# Changing a minibinder against the Kojivirus terminase small subunit

The target, the Kojivirus terminase small subunit or one domain of it: MNNDRRITARLMIELLKECSMIGEMQQASYDMLTEALESMRVTEYYQHKRQLKYAGKNESTDTQIRICEVALPALEKAQKALEQDDFDKVVTLLQKAVDADGAKPTKRKVRK

The starting binder, 75 residues long: SLEEIEKILKKMPPEEAETMRPNKELIFNFHELSGISPKKIVRIINILIEVVEENPEDYSPEVLEFFEELKKEFQ

A model of the two together, with the target as the first chain:
Amino acid sequence: MNNDRRITARLMIELLKECSMIGEMQQASYDMLTEALESMRVTEYYQHKRQLKYAGKNESTDTQIRICEVALPALEKAQKALEQDDFDKVVTLLQKAVDADGAKPTKRKVRK
Amino acid sequence: SLEEIEKILKKMPPEEAETMRPNKELIFNFHELSGISPKKIVRIINILIEVVEENPEDYSPEVLEFFEELKKEFQ
């Protein structure tokens, strides 16, 4: 997931925090957040994983594919938590998915 | 204003501009549909600004301009 889409996920996190503090949410806001979460889960991660496979296998793309494999289950659990009005859990799981998906390949070797 | 927001989006490559438009749409739609007050919307936009400012190399410069101009719509 690119950085600009990451900021959209952050907007969702902050909106959910406000809903948790208010203790209520209008159905239309539920529907919009559900649709955005579905779009992140299905469209973003599936297309990103597929693009990494087409870029060819190497240490960087394999690492990013594994990171997406953490993010997809977290998003699925976040969807279930939203259905149960557990907004604190949705925030936690969405943050986990965003953090895992946004991770870059880890360290480059420093040249001697 | 919305005109200034569109000017900012036109400075961006079209692909990047289309990434930022959902943020505008989400905030306005959520404000209209959920009833979240303008003061809370400004707080959320300020959080987004802080996220961008913590990693300025990860975002185009127009992203900060976009959020600062978007914030004016709720002040």

The site is mostly helical, mixing nonpolar target residues such as Ile7, Leu11, Leu15 and Met32 with polar ones such as Asn3, Glu18 and Ser29. Every structure and outcome here is predicted, and none is measured. Each round changes the working design, the best binder so far. Residues belong to the binder unless marked as the target's.

## Round 1: valine in place of Phe30, phenylalanine in place of Tyr59

Phe30, in helix 2, lies against target Leu15, Cys19, Ser29 and Leu33, while Tyr59, in a loop, meets target Asn3 and Ile7. What do these smaller side chains do?

Computed binding goes down sharply, and no reliable complex emerges. Valine may leave a cavity, though either change could be responsible.

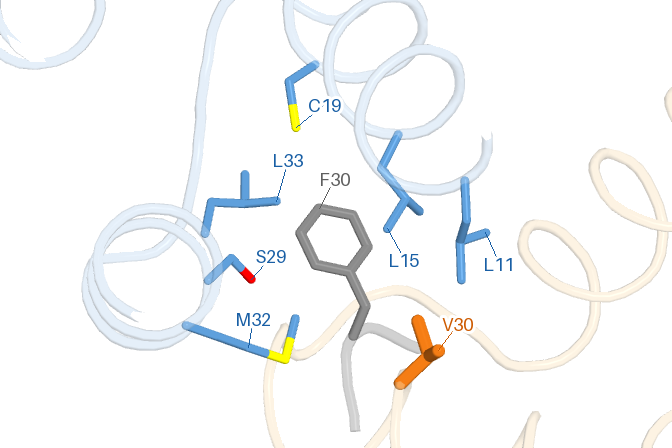
Valine (orange) in place of Phe30 (gray), with target residues (blue) including Leu15, Cys19 and Leu33. Dashes in these pictures mark polar contacts in a single prediction; the text counts only contacts that most of the models share.

## Round 2: leucine in place of Ile36, tyrosine in place of Phe67

Loop residue Ile36 grazes target Leu15, Glu18 and Ile22, and Phe67, in helix 4, touches target Ile7. How does this pair fare?

It sends computed binding far down. The binder's placement becomes uncertain, leaving no contacts to explain why.

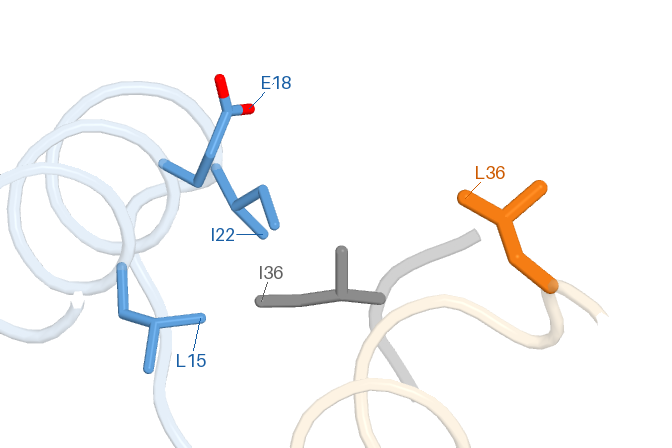
Leucine in place of Ile36, with target Leu15, Glu18 and Ile22.

## Round 3: isoleucine in place of Val51, tyrosine in place of Phe67

Val51, in helix 3, rests on target Ile7 and Arg10, and Phe67 shares that isoleucine. What follows when both grow?

Computed binding goes down steeply, without a dependable pose. Crowding around target Ile7 is one possibility.

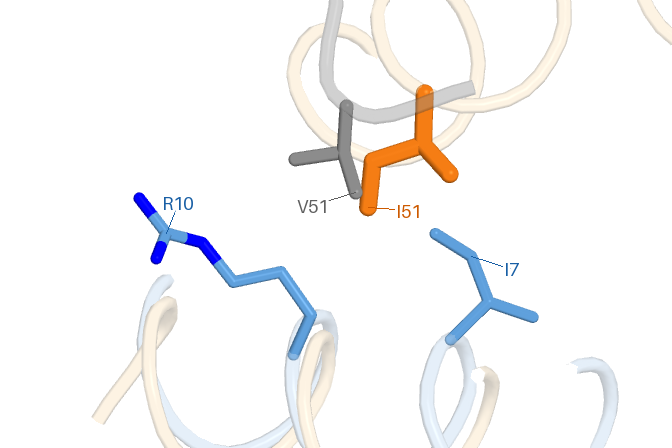
Isoleucine in place of Val51, with target Ile7 and Arg10.

## Round 4: leucine in place of Ser34, arginine in place of Ile44

Ser34, in helix 2, makes a backbone hydrogen bond with target Ser29, and Ile44, in helix 3, contacts target Glu14. What comes of these larger residues?

Computed binding goes far down, and the docking is uncertain. Arginine could pair with glutamate in principle, but either newcomer may be too bulky.

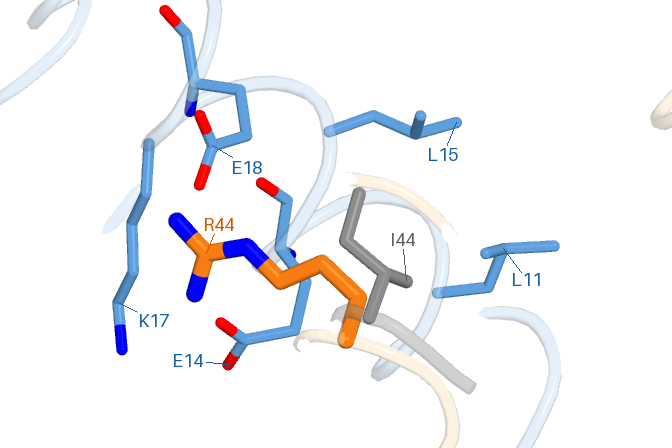
Arginine in place of Ile44, with target Glu14, Lys17 and Glu18.

## Round 5: aspartate in place of Leu33, tyrosine in place of Val51

Leu33, in helix 2, touches target Ala28 and has a backbone hydrogen bond with target Gln26. Val51 meets target Ile7 and Arg10. How do a charge and a ring compare?

Computed binding goes down heavily, with no trustworthy arrangement. Aspartate may be costly to bury, or tyrosine too large.

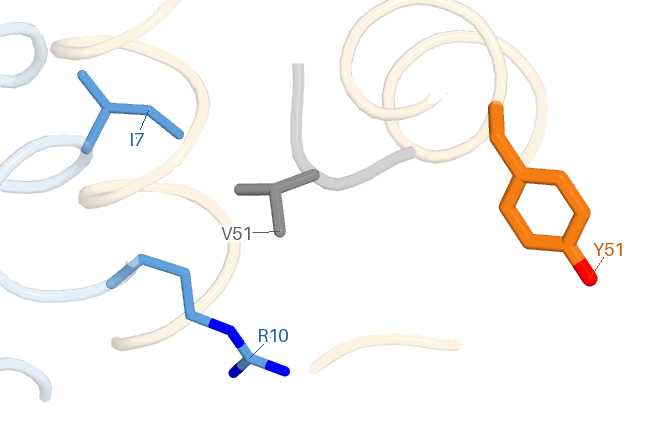
Tyrosine in place of Val51, with target Ile7 and Arg10.

## Round 6: glutamine in place of both Ile47 and Tyr59

Ile47, in helix 3, leans on target Glu14, and Tyr59 on target Asn3 and Ile7. What do two amides bring?

They take computed binding a long way down and leave the pose unresolved. Lost nonpolar surface is a plausible cause.

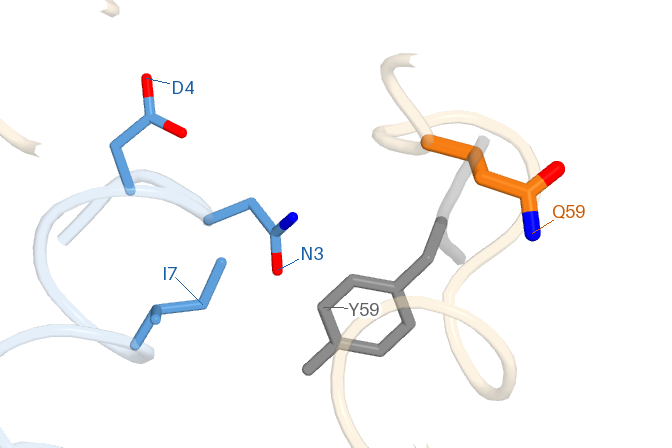
Glutamine in place of Tyr59, with target Asn3, Asp4 and Ile7.

## Round 7: tyrosine in place of Ile36

Ile36 only brushes target Leu15, Glu18 and Ile22. What happens with a ring here?

Computed binding goes down sharply, and no convincing complex forms. Light contact evidently need not mean spare room, and the loop may depend on isoleucine's shape.

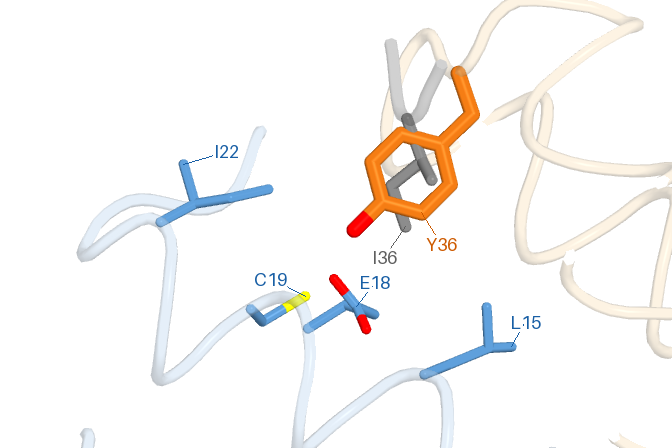
Tyrosine in place of Ile36, with target Leu15, Glu18, Cys19 and Ile22.

## Round 8: methionine in place of Thr19, glycine in place of Ser34

Along helix 2, Thr19 touches target Asp4 and Ser34 has its backbone bond with target Ser29. What if one lengthens and the other shrinks?

Computed binding goes up greatly, and this becomes the working design. Met19 still meets target Asp4, while Gly34 skims target Ile22, Gln26 and Ser29. Leu33 leaves target Ala28, but hydrogen bonds appear from Asn29 to target Ser29 and from Tyr59 to the backbone of target Asn3. The binder may seat better, though neither change can take sole credit.

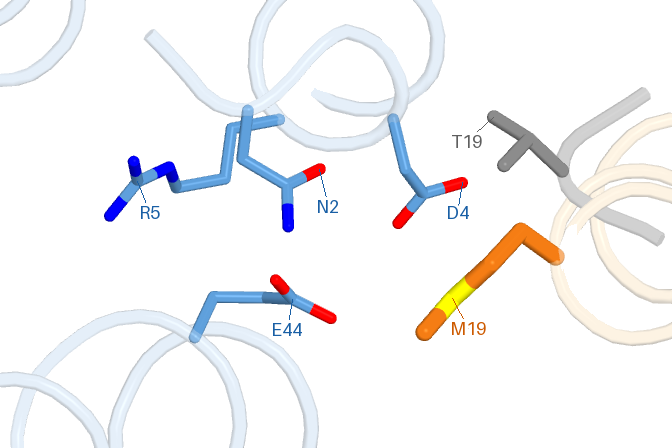
Methionine in place of Thr19, with target Asp4 and Arg5.

## Round 9: asparagine in place of Gly34

Gly34 hardly reaches target Ile22, Gln26 and Ser29. What difference does an amide make?

Computed binding goes up, and Asn34 is carried forward. It nestles against target Cys19, Met25 and Gln26, hydrogen bonding to target Ser29 and the backbone of target Gln26, which Leu33 now also rests on. A compact group that both donates and accepts hydrogen bonds seems to suit this polar corner.

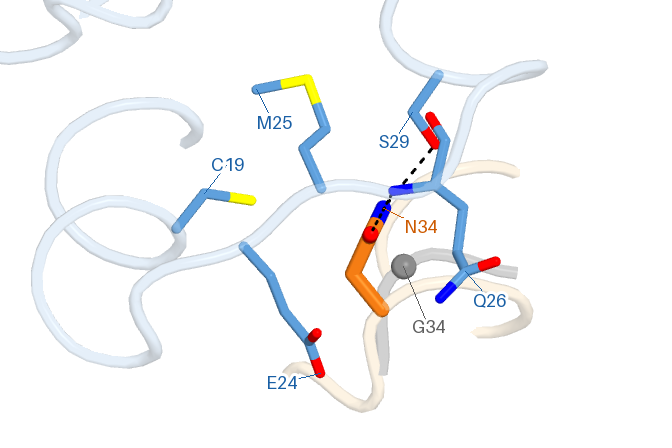
Asparagine in place of Gly34, with target Cys19, Met25, Gln26 and Ser29.

## Round 10: leucine in place of Glu16, phenylalanine in place of Met19

Glu16, in helix 2, sits near the like charge of target Asp4, which Met19 touches. How does a more hydrophobic pair do?

Computed binding goes far down, with no settled pose. Any relief from repulsion may be outweighed by a rigid ring replacing flexible methionine.

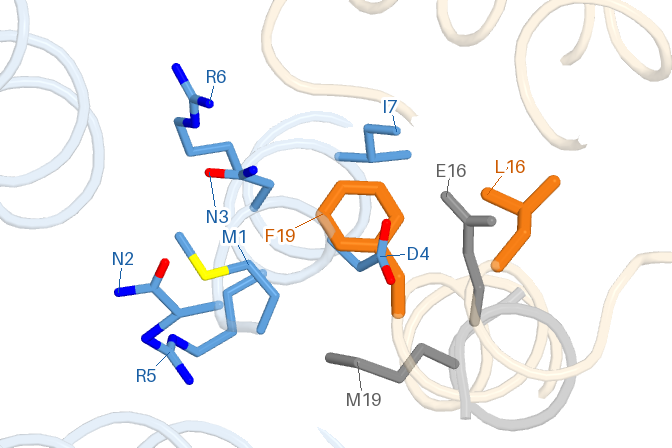
Leucine in place of Glu16 and phenylalanine in place of Met19, with target Asp4 and Arg5.

## Round 11: phenylalanine in place of Tyr59

Tyr59 covers target Asn3 and Ile7 and bonds to that asparagine's backbone. What is the effect of removing its hydroxyl?

Down goes computed binding, by a wide margin, and the placement is unreliable. The hydroxyl probably anchors this end, consistent with rounds 1 and 6, which also remove it.

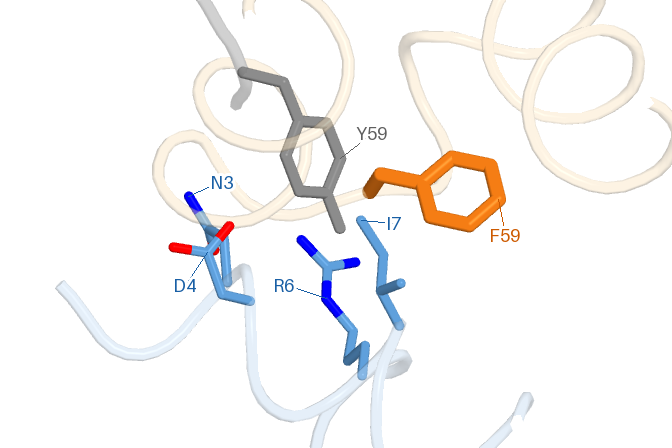
Phenylalanine in place of Tyr59, with target Asn3 and Ile7.

## Round 12: alanine in place of Leu26

Leu26, in helix 2, contacts target Leu11 and Met32. How does a lone methyl compare?

Computed binding goes down steeply. The binder docks differently, with Ala26 just grazing target Met32. Leucine's bulk likely holds it on this hydrophobic patch.

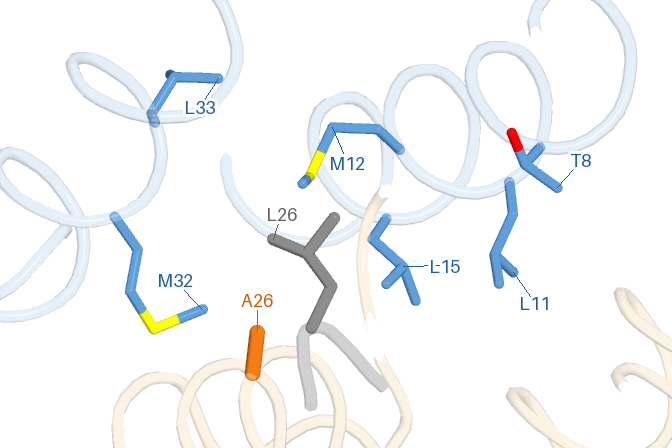
Alanine in place of Leu26, with target Leu11 and Met32.

## Round 13: isoleucine in place of Asn29, methionine in place of Leu48

Asn29, in helix 2, bonds to target Ser29 and touches target Met32. Leu48, in helix 3, meets target Ile7, Arg10 and Leu11. Which way does computed binding move?

It goes down. Ile29 adds contact with target Ala28 but cannot keep the hydrogen bond, Met48 loses target Ile7, and Asn34 loses its bond to target Gln26. Any of these losses could contribute.

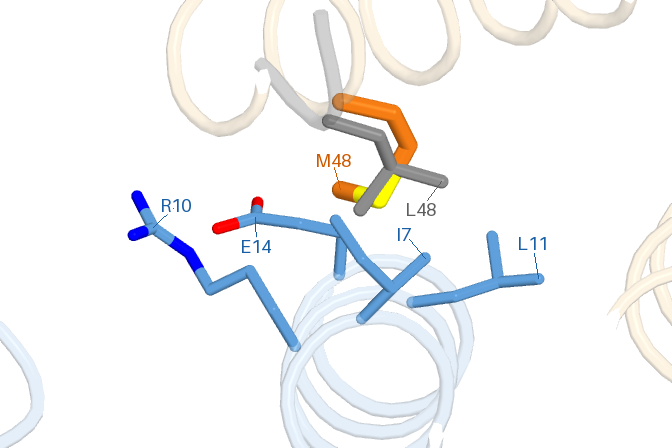
Methionine in place of Leu48, with target Ile7, Arg10 and Leu11.

## Round 14: lysine in place of Glu18, tyrosine in place of Phe67

The binder's Glu18, in helix 2, has no lasting target contact, and Phe67 touches target Ile7. What results from a reversed charge and an added hydroxyl?

Computed binding goes up, and both changes join the working design. Lys18 makes no regular contact, Tyr67 keeps target Ile7, and Met19 now reaches target Arg5. These contacts explain little. Tyr67 also features in rounds 2 and 3, so those losses may reflect its partner changes or the earlier background.

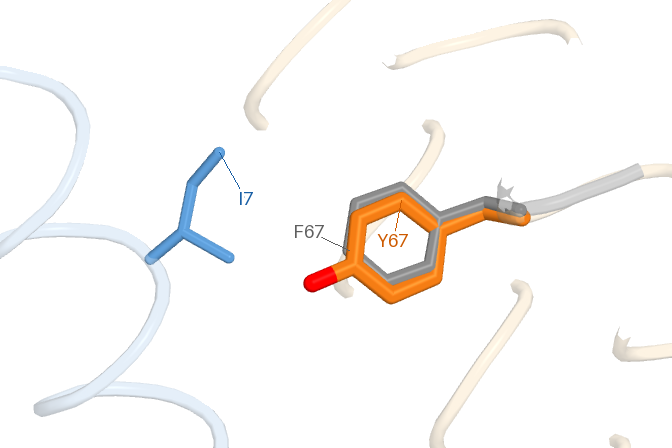
Tyrosine in place of Phe67, with target Ile7.

## Round 15: isoleucine in place of Pro22, serine in place of Asn29

Pro22, in helix 2, has no consistent target partner, while Asn29 bonds to target Ser29 and touches target Met32. What do these changes yield?

With them, computed binding goes down. Ile22 reaches target Ala36, and the new serine keeps the hydrogen bond but loses target Met32. Met19 leaves target Arg5 and Tyr59 loses its hydrogen bond, suggesting a subtle shift.

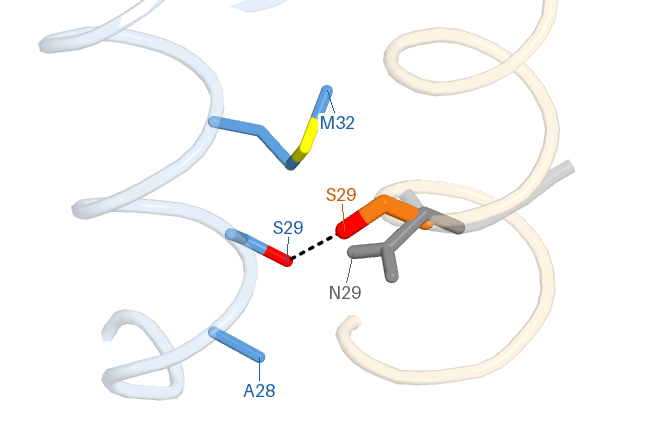
Serine in place of Asn29, with target Ala28, Ser29 and Met32.

## Round 16: tyrosine in place of Phe30, leucine in place of Ile47

Phe30 sits among target Leu15, Cys19, Met25, Ser29 and Leu33, and Ile47 meets target Arg10 and Glu14. How do close relatives perform?

Computed binding goes down a great deal. Tyr30 loses target Leu33, and Leu47 loses target Arg10. A hydroxyl may fit this largely nonpolar pocket poorly, but the two effects cannot be separated.

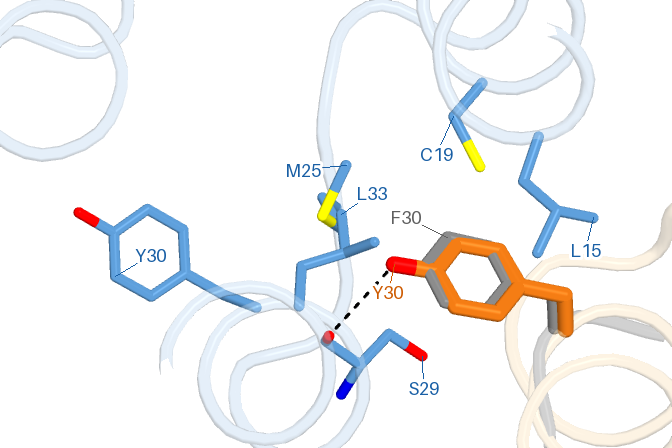
Tyrosine in place of Phe30, with target Leu15, Cys19, Met25 and Leu33.

## Round 17: isoleucine in place of Pro22

Pro22 makes no regular target contact. What does isoleucine do alone?

Computed binding goes down. Ile22 again touches target Ala36, and Met19 again loses target Arg5. Proline may shape the helix in a way that outweighs the new contact.

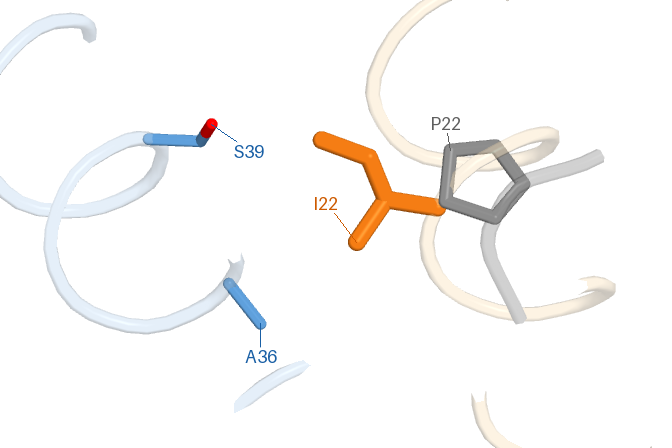
Isoleucine in place of Pro22, with target Ala36 and Ser39.

## Round 18: threonine in place of Met19, serine in place of Asn34

Met19 touches target Asp4 and Arg5, while Asn34 meets target Cys19 and bonds to target Gln26 and Ser29. How do the starting residues fare now?

Computed binding goes far down, and no credible pose remains. The shorter side chains probably cannot maintain those contacts.

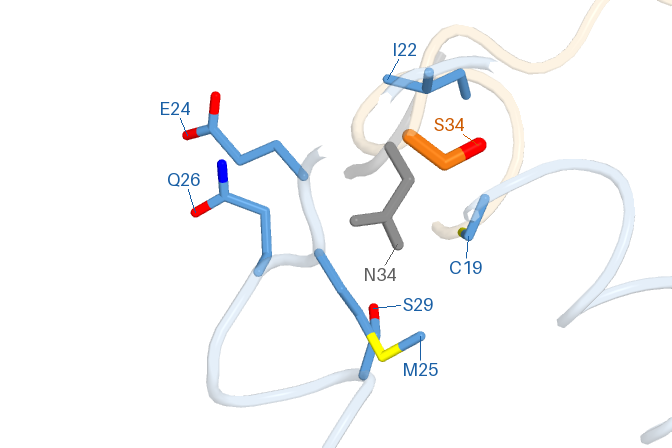
Serine in place of Asn34, with target Cys19, Gln26 and Ser29.

## What this target wants

The best design comes from round 14 and carries Lys18, Met19, Asn34 and Tyr67. Its modelled interface is confident, and its computed binding is far above the start's.

Its sequence: SLEEIEKILKKMPPEEAKMMRPNKELIFNFHELNGISPKKIVRIINILIEVVEENPEDYSPEVLEFYEELKKEFQ

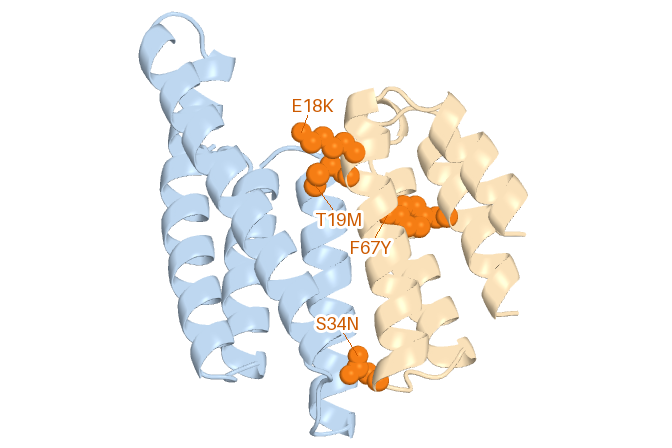
The final complex, with the target pale blue, the binder pale orange and changed side chains as orange spheres.

The predictions favor a nonpolar center, with Leu26 on target Leu11 and Met32, Phe30 in the pocket by target Leu15, and Leu48 by target Ile7. Around it they favor well-placed hydrogen bonds: Asn34 to target Gln26 and Ser29, Asn29 to target Ser29, and Tyr59 to the backbone of target Asn3. Flexible Met19 lies by target Asp4 and Arg5, while Lys40 and Arg43, untested here, form salt bridges with target Glu18.

Single changes argue against shrinking Leu26, removing the Tyr59 hydroxyl, putting tyrosine at 36 or putting isoleucine at 22. Paired changes suggest, less firmly, keeping Phe30 and the branched nonpolar residues at 44, 47, 48 and 51.